Scientist: The target is formylmethanofuran dehydrogenase: MKNYDDVVEFHGHSCPGLALGYRVSLRALREFKKRSEDEELVAIVENNSCAVDAVQAMTGCTFGKGNLIFRDFGKQVYTFIVRPSGRGIRISVDWKRPPETEAEKTAWERYAGGDRSKKVIQIVHDRKAARVRHILDIDDRELMKVTKSEQKKLPPQAEIYQSIVCERCGEKVAEPKVRIKDGNLVCIPCMEGKR

The starting minibinder is: MTRGLGDFTGEEMAAIFKLGRELAEQPEARNPDAGVSADELWSFMDDFEPDSLQRRERLVERAMRILGLDTPDALAAKLEARR

This is the structural model for those sequences.
């Protein structure tokens, strides 16, 4: 099992969002530690924040394997299910941010506006580190709400398709993504005039 | 003339940070149909890294969705109106 430092190495830096995703993933892995080799874990993520990198690194649910499903709702909600049963849990993050000092509020606004003075950078850095530590240290019950979830209609598994050559650009296209334009088989970008 | 997601000044980015904080305190102003909370915008701001164009664009996009705004120009006008 990867630790937080492994997740930071994958993502490229430490941040509060990554720490949130790490904690969500630990909770999910505890739920499914005894699944069989025939069961496939699927993650449904309702945002595209840094937390999603932690979910991918920790759980092995990834975009490329087709077992990470993105639903663009802008919510800190993560549903983990197993195929084929649909048994799972829904995790809703409810992190209560520590209060900000006025110096912290000002420093972040200046930083966002382009201020790179040592004083501003130090305050920004210290606040990030403190928030990451807070997230890593608090109890699950203070960080997230977990409920049982059962999915009757499972996300589809990845499928392998034959390729067809686009008659306009010459690029290979998976068969279900081919379109017909003026009697020719074309890729979607060529159909839409984006080439 | 027509803004992309990456065409916001430092002053405008600072205003977005201020807006996100204010919306977290007064959630009634959010767009209930967007499915994006002010807390989600603040979470993106917490993860802000220096000078990443992609990170700026994602923050702008989230601010637009919270406010129910369809274009970056509409967001810029909203920020200007709040001065």
């Amino acid at each position: 099992m990867k630790n937080y430092d492994d997740v930071v190495e994958f993502h490229g830096h430490s941040c509060p969002g990554l720490a949130l995703g790490y904690r969500v993933s630990l909770r999910a892995l505890r739920e499914f530690k005894k699944r069989s080799e025939d069961e496939e874990l699927v993650a449904i993520v309702e945002n595209n924040s840094c937390a999603v990198d932690a979910v991918q690194a920790m759980t092995g649910c990834t975009f490329g394997k087709g077992n990470l499903i993105f639903r663009d709702f802008g919510k800190q909600v993560y549903t983990f299910i197993v195929r084929p049963s649909g048994r799972g849990i829904r995790i809703s993050v409810d992190w209560k941010r520590p209060p900000e000092t006025e110096a912290e509020k000002t420093a972040w606004e200046r930083y966002a506006g382009g201020d790179r003075s040592k004083k501003v950078i130090q305050i920004v850095h210290d606040r990030k580190a403190a928030r990451v530590r807070h997230i890593l240290d608090i109890d699950d019950r203070e960080l997230m709400k977990v409920t049982k979830s059962e999915q009757k209609k499972l996300p589809p598994q990845a499928e392998i398709y034959q390729s067809i050559v686009c008659e306009r650009c010459g690029e290979k296209v998976a068969e279900p993504k081919v379109r017909i334009k003026d009697g020719n088989l074309v890729c979607i970008p060529c159909m839409e005039g984006k080439r | 003339m027509t803004r992309g997601l990456g065409d916001f000044t430092g002053e405008e980015m600072a205003a977005i940070f201020k807006l996100g904080r204010e919306l977290a305190e007064q959630p009634e102003a959010r767009n209930p149909d967007a499915g994006v909370s002010a807390d989600e915008l603040w979470s993106f701001m917490d993860d802000f890294e220096p000078d990443s164009l992609q990170r700026r664009e994602r923050l702008v996009e989230r601010a637009m969705r919270i406010l129910g705004l369809d274009t970056p120009d509409a967001l810029a006008a909203k920020l200007e109106a709040r001065r």

Colleague: Every structure and effect we discuss comes from a computed prediction of the interface, not from measurement.

Scientist: What consequence do the binder changes A14E and A74E have for binding?

Colleague: Essentially none is predicted, so neither is kept. In the first helix, A14 only grazes target E109, A112 and G113, while the longer glutamate rests against E109 without evident benefit. Position 74, in the fourth helix, has no lasting contact with the target in either form.

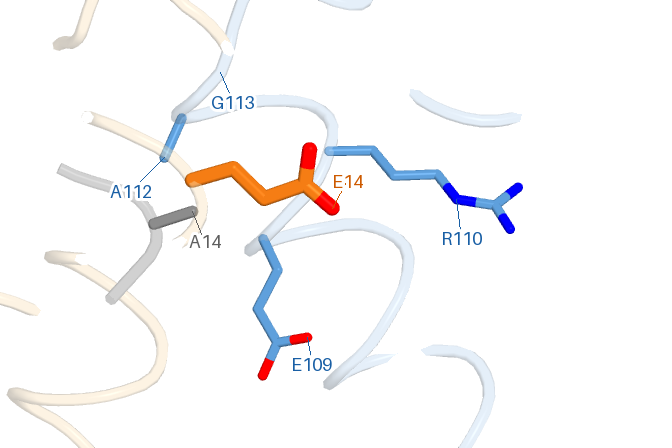
A14E beside target E109, R110, A112 and G113, with the old side chain gray, the new one orange and target residues blue. The close-ups each come from a single predicted structure, whose polar contacts are dashed; the text counts only contacts that most of the models share.

Scientist: True or false: relative to the starting design, F17S, R58Q and R62H would favor binding.

Colleague: False; they are predicted to disfavor it and are dropped. Binder F17 lies against target W108 and A112. In the third helix, R58 and R62 hydrogen-bond to target N48, and R62 pairs with target D72. The variant cannot be placed reliably, so lost aromatic packing and polar bonds are only possible explanations.

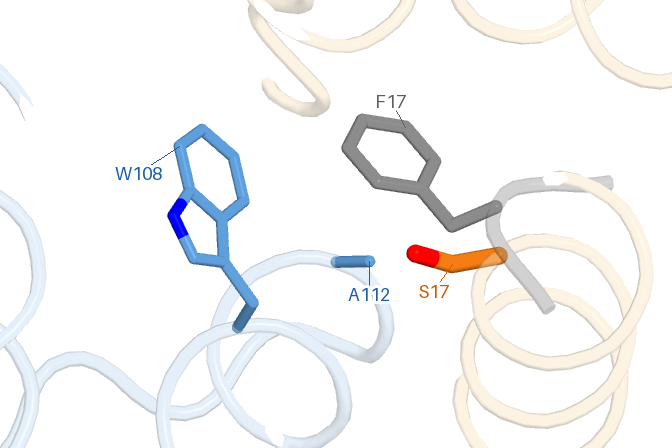
F17S with target W108 and A112.

Scientist: Can you tell me whether E40Q with A74E damages the interface?

Colleague: No, predicted binding holds, and the starting design stays. In the second helix, Q40 still meets target G74 but lacks the glutamate's hydrogen bond to target Q76. Binder D47 and R58 also lose hydrogen bonds to the target backbone, apparently at little net cost. Position 74 remains out of contact.

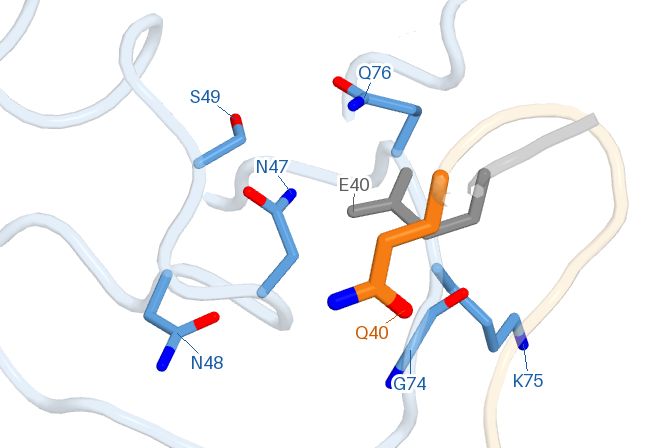
E40Q near target N48, G74 and Q76.

Scientist: Briefly: G10N plus R58L, and binding?

Colleague: They impair it in the prediction, so both are discarded. Asparagine settles against target G113, which the first helix's glycine only brushed. Leucine cannot make arginine's hydrogen bond to the backbone of target N48 and hardly reaches that residue. Either change could be responsible.

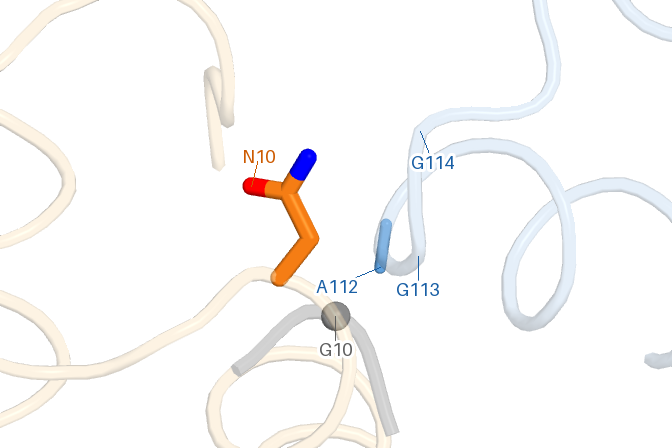
G10N beside target A112, G113 and G114.

Scientist: Identify the impact of A14E, R30W and E40Q on binding strength.

Colleague: Predicted strength increases, making this the best design so far, with all three carried forward. E14 now leans on target E109 and R110, while Q40 stays against target G74 without bonding to Q76. Loop position 30 makes no stable contact before or after. R30W is the only newly tried change, but it is not tested alone, and the contacts don't explain the gain.

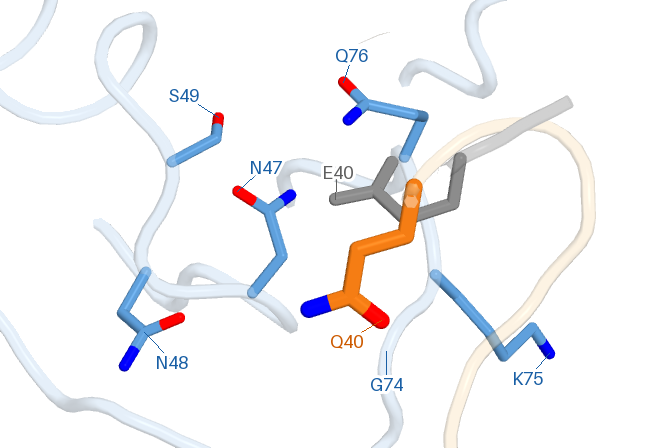
E40Q with target N48, G74, K75 and Q76.

Scientist: What do Q40N and P50W do to binding?

Colleague: Modelled binding becomes far weaker, and neither is kept. Beforehand, Q40 touches target G74, and P50, in a binder loop, fits against target Y111 and A112. The variant has no dependable pose. A bulky tryptophan might crowd that site or reshape the loop, and the shorter asparagine might also contribute.

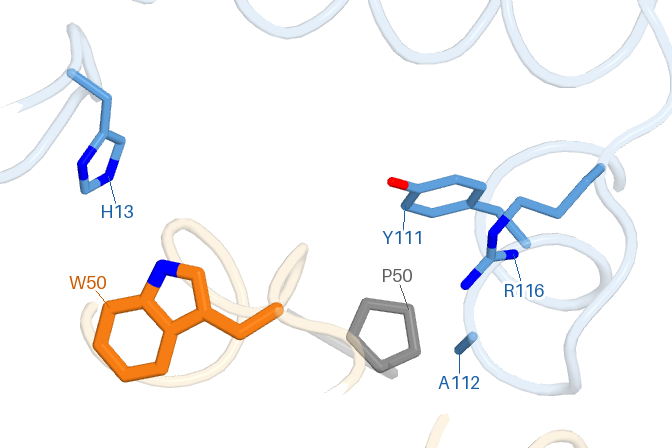
P50W laid onto the earlier design's pose, near target H13, Y111, A112 and R116.

Scientist: True or false: S43Q, M45V and D47L would improve on the best design so far.

Colleague: False; predicted binding is much worse, so they are set aside. All sit in the second helix, where S43 grazes target Q76 and R97, M45 grazes target W108, and D47 rests on target C15. The new contacts are unknown because no convincing placement emerges. Leucine may suit the aspartate's surroundings poorly, but its effect can't be separated from the others.

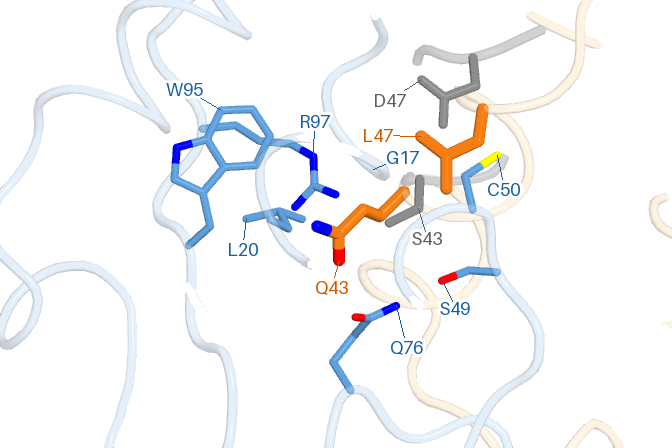
D47L and S43Q overlaid on the earlier design's pose, with target G17, C50, Q76 and R97.

Scientist: Would E14S with F17M harm the interface?

Colleague: Yes, binding is expected to suffer, so E14 and F17 stay. Serine trades packing against target E109 and R110 for hydrogen bonds to the backbone of target E109 and G113. Methionine keeps phenylalanine's contact with target E109 and A112 but loses W108. That suggests the aromatic ring matters, though the serine may share the blame.

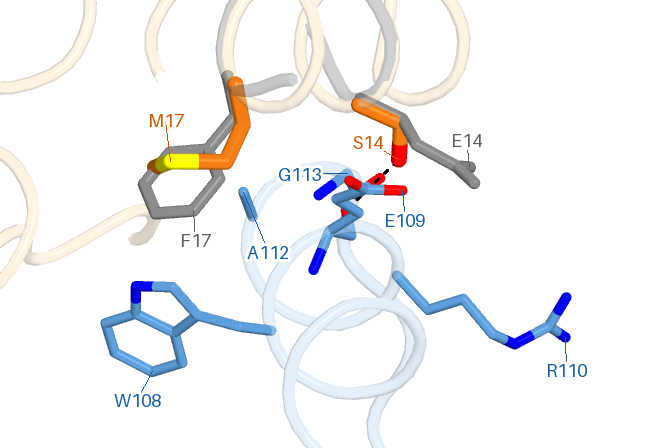
F17M and E14S beside target W108, E109, R110, A112 and G113.

Scientist: In brief, R55Q and binding?

Colleague: It improves predicted binding and joins the best design so far. Neither arginine nor glutamine at this third-helix position steadily touches the target, so direct contacts offer no explanation. Removing a positive charge might help the binder approach an arginine-rich site, but that is conjecture.

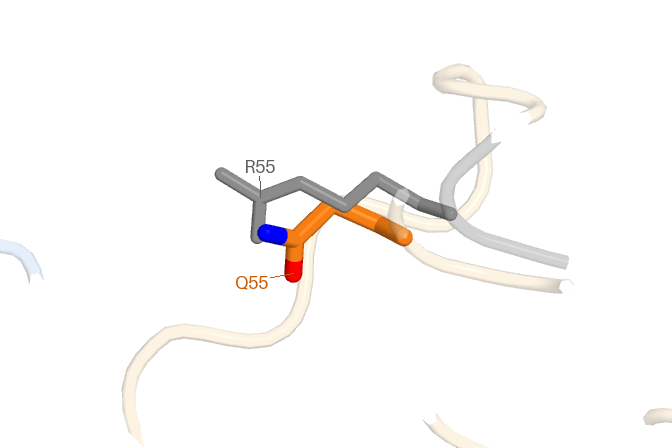
R55Q, with no target residue close enough to draw.

Scientist: What is the impact of A74E alone on binding strength?

Colleague: Computed strength is about the same, and A74 is retained. Neither side chain engages the target from the fourth helix, which fits the neutral results of the earlier variants containing this change.

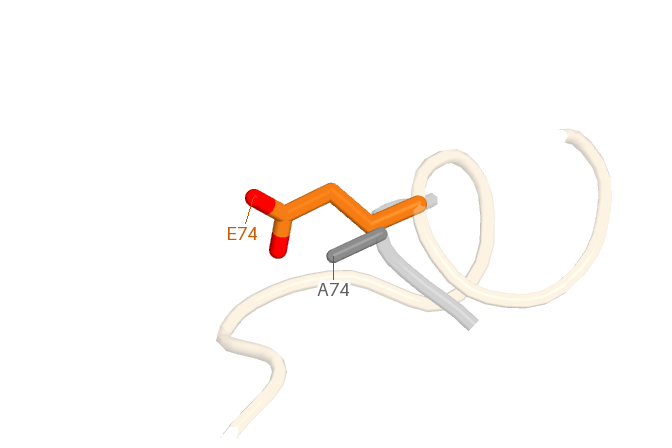
A74E, with no target residue within drawing range.

Scientist: What consequence do F17I and Q40N have?

Colleague: Predicted binding becomes weaker, and both are dropped. Like methionine, isoleucine touches target E109 and A112 but misses W108, while the shortened side chain at 40 scarcely reaches target G74. Binder F48 also shifts from target A112 to W108, and binder E49 loses a hydrogen bond to target H13. Both changes plausibly loosen the fit.

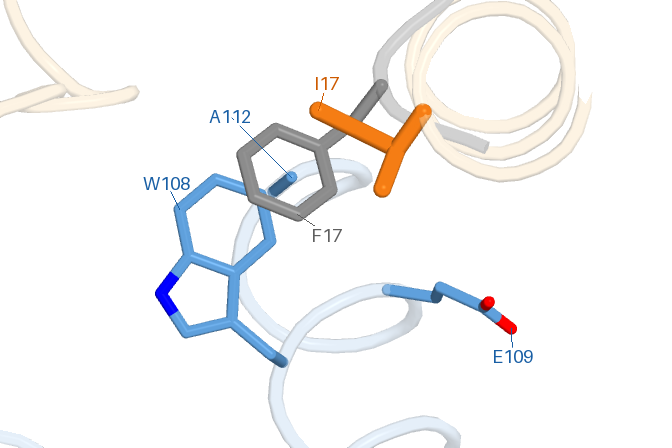
F17I with target W108, E109 and A112.

Scientist: True or false: D46N would favor binding.

Colleague: False; it strongly disfavors it in the prediction, so D46 stays. This second-helix aspartate forms salt bridges with target R97 and R127. Asparagine, similar in size but neutral, lies against R97 and hydrogen-bonds to target R127 and R131. Binder D47 also loses its hold on target C15 and G17, and binder E49 its bond to target H13. Since this change comes alone, it is good evidence that the arginine cluster prefers a negative charge.

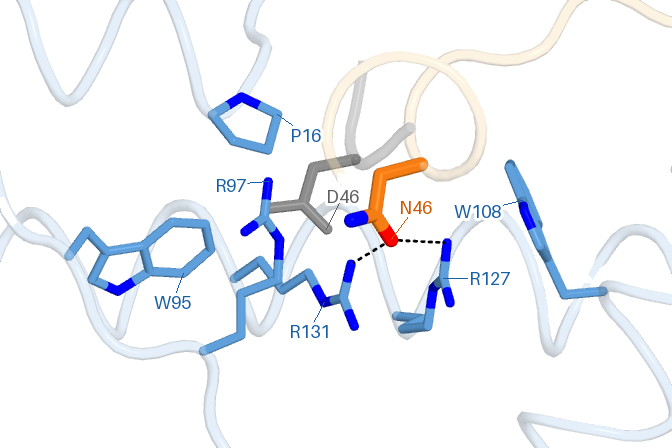
D46N among target P16, R97, R127 and R131.

Scientist: Can you say whether G10K with E49D damages the interface?

Colleague: Yes, modelled binding suffers greatly, and neither is adopted. Lysine presses against target G113, where glycine made only glancing contact. In the binder loop, aspartate keeps the charge of E49 but loses its hydrogen bond to target H13, probably because it is shorter. Added bulk or charge at 10, or lost reach at 49, could explain the result.

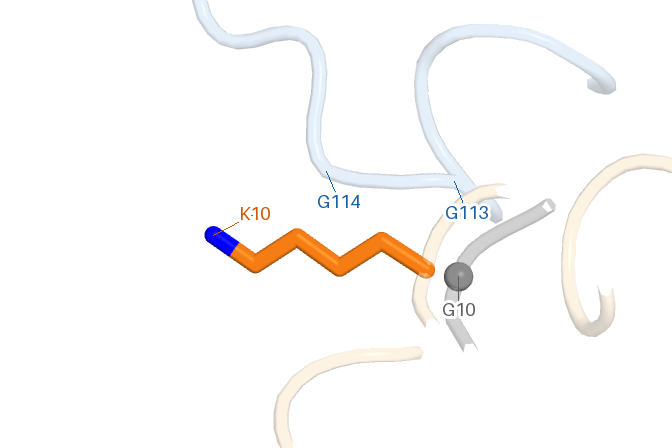
G10K next to target G113 and G114.

Scientist: Briefly: E14D, R21S and R62K?

Colleague: They severely impair predicted binding and are rejected. Beforehand, R21 in the first helix forms salt bridges with target E100 and E109 and lies along target K105. E14 touches target E109 and R110, and R62 by now has no regular partner. Serine cannot replace those bridges, which makes R21S a reasonable suspect, but the changes come together and the variant's pose is too uncertain to read.

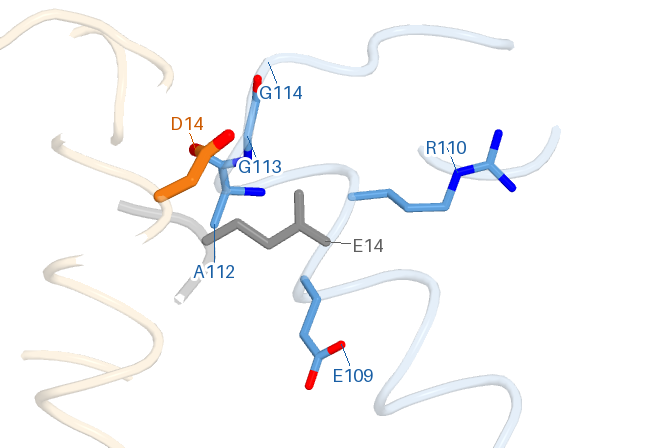
E14D near target E109, R110, A112 and G113.

Scientist: Identify the impact of K18H on binding strength.

Colleague: It is essentially unaffected in the prediction, so K18 remains. Both side chains sit against target E109 from the first helix, and histidine adds a hydrogen bond to it. That bond may simply offset the loss of lysine's positive charge near the glutamate.

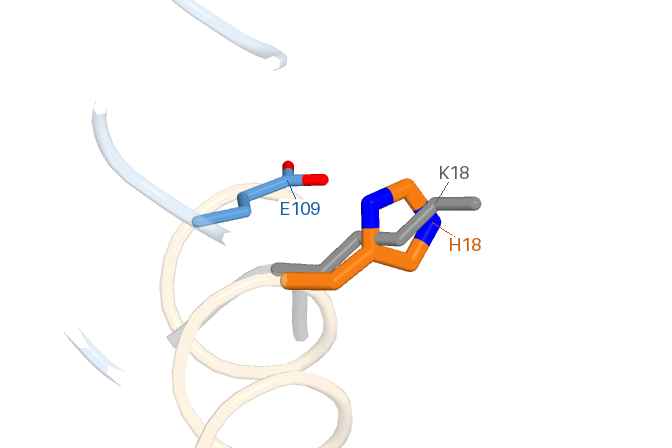
K18H beside target E109.

Scientist: What happens to binding with G20S and R62M?

Colleague: It is predicted to become stronger, and both enter the best design so far. Neither position has a persistent target contact before or after, so the contacts leave the gain unexplained. Serine might steady the first helix relative to flexible glycine, and methionine removes another positive charge, but neither can be credited alone.

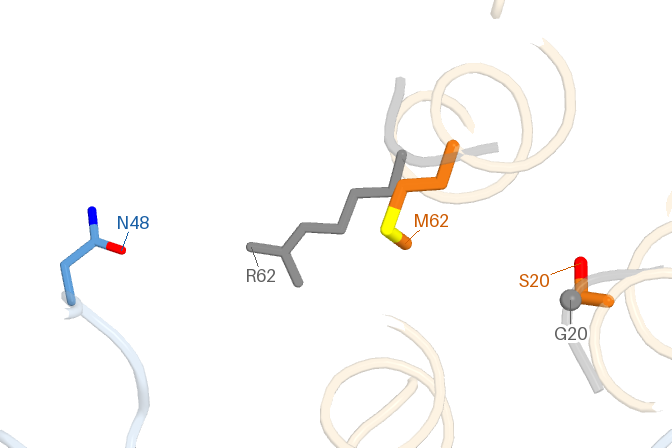
R62M and G20S, with target N48.

Scientist: True or false: G10R, E25S and D39L would favor binding.

Colleague: False; computed binding is far weaker, and none is kept. Arginine rests on target G113, and serine gives up the faint contact between first-helix E25 and target K105. In the second helix, leucine meets target Q76, whereas D39 grazed target R97. Adding a positive charge while removing acids near basic target residues may be unfavorable, as may bulk at position 10.

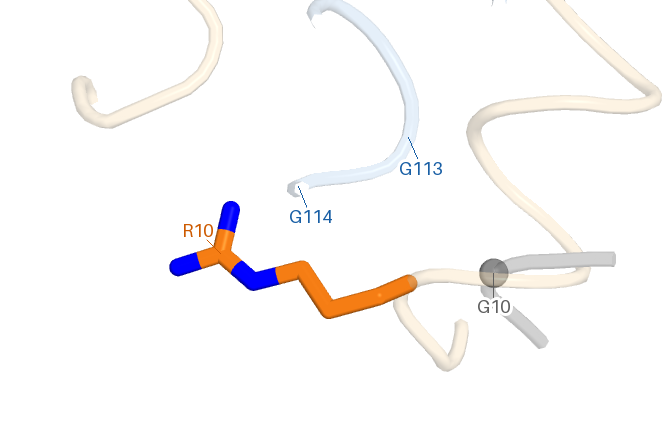
G10R beside target G113 and G114.

Scientist: Would K18R, D47H and E49D damage the interface?

Colleague: Yes, binding is expected to suffer, so they are left out. R18 gains a salt bridge with target E109. H47 touches target C15 and C50 but lacks aspartate's hydrogen bond to the backbone of target G17, and D49 loses a light touch on target H13. Binder D46 also slips off target P16 and R97 as packing partners while gaining a bridge to target R127. The losses seem to outweigh the new charge pairs.

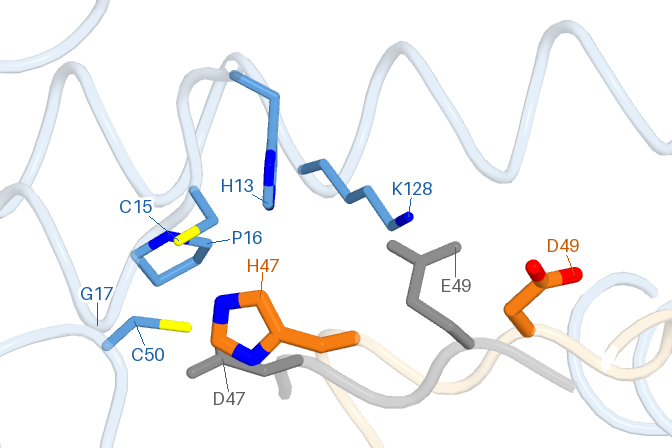
D47H and E49D near target H13, C15, G17 and C50.

Scientist: Which design is best overall?

Colleague: The one carrying A14E, G20S, R30W, E40Q, R55Q and R62M. It is predicted to bind far better than the start, with a confidently modelled interface. Its sequence is: MTRGLGDFTGEEMEAIFKLSRELAEQPEAWNPDAGVSADQLWSFMDDFEPDSLQQRERLVEMAMRILGLDTPDALAAKLEARR

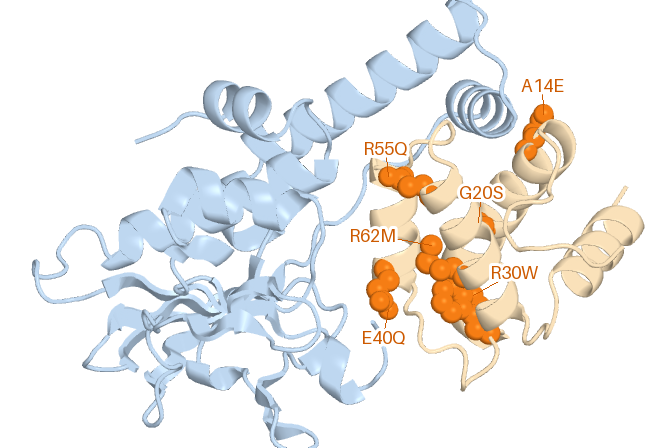
The whole final complex, with the target pale blue, the binder pale orange and side chains that differ from the start as orange spheres.

Scientist: So what does this target want from a binder?

Colleague: The predictions favor an interface carried by the first two helices and the following loop. The clearest preference is a negative charge at binder position 46, facing target R97 and nearby arginines. Variants with several changes suggest, less firmly, an aromatic ring at 17 against target W108 and A112, an arginine at 21 for target E100 and E109, an aspartate at 47 for the backbone of target G17, and a proline at 50 against target Y111. Around these, binder E14 meets target E109 and R110, W42 and S43 engage target R97, F48 joins the packing at target W108, and D51 pairs with target R116.

The predictions argue against neutralizing D46 and, more tentatively, against enlarging G10 or shortening the side chains at 40 and 49. They tolerate histidine at 18 and glutamate at 74. Every improved variant also replaces a binder arginine that has no stable target contact. The reason is uncertain, but the favored designs keep the central charge pairs and aromatic packing while shedding positive charge outside the interface.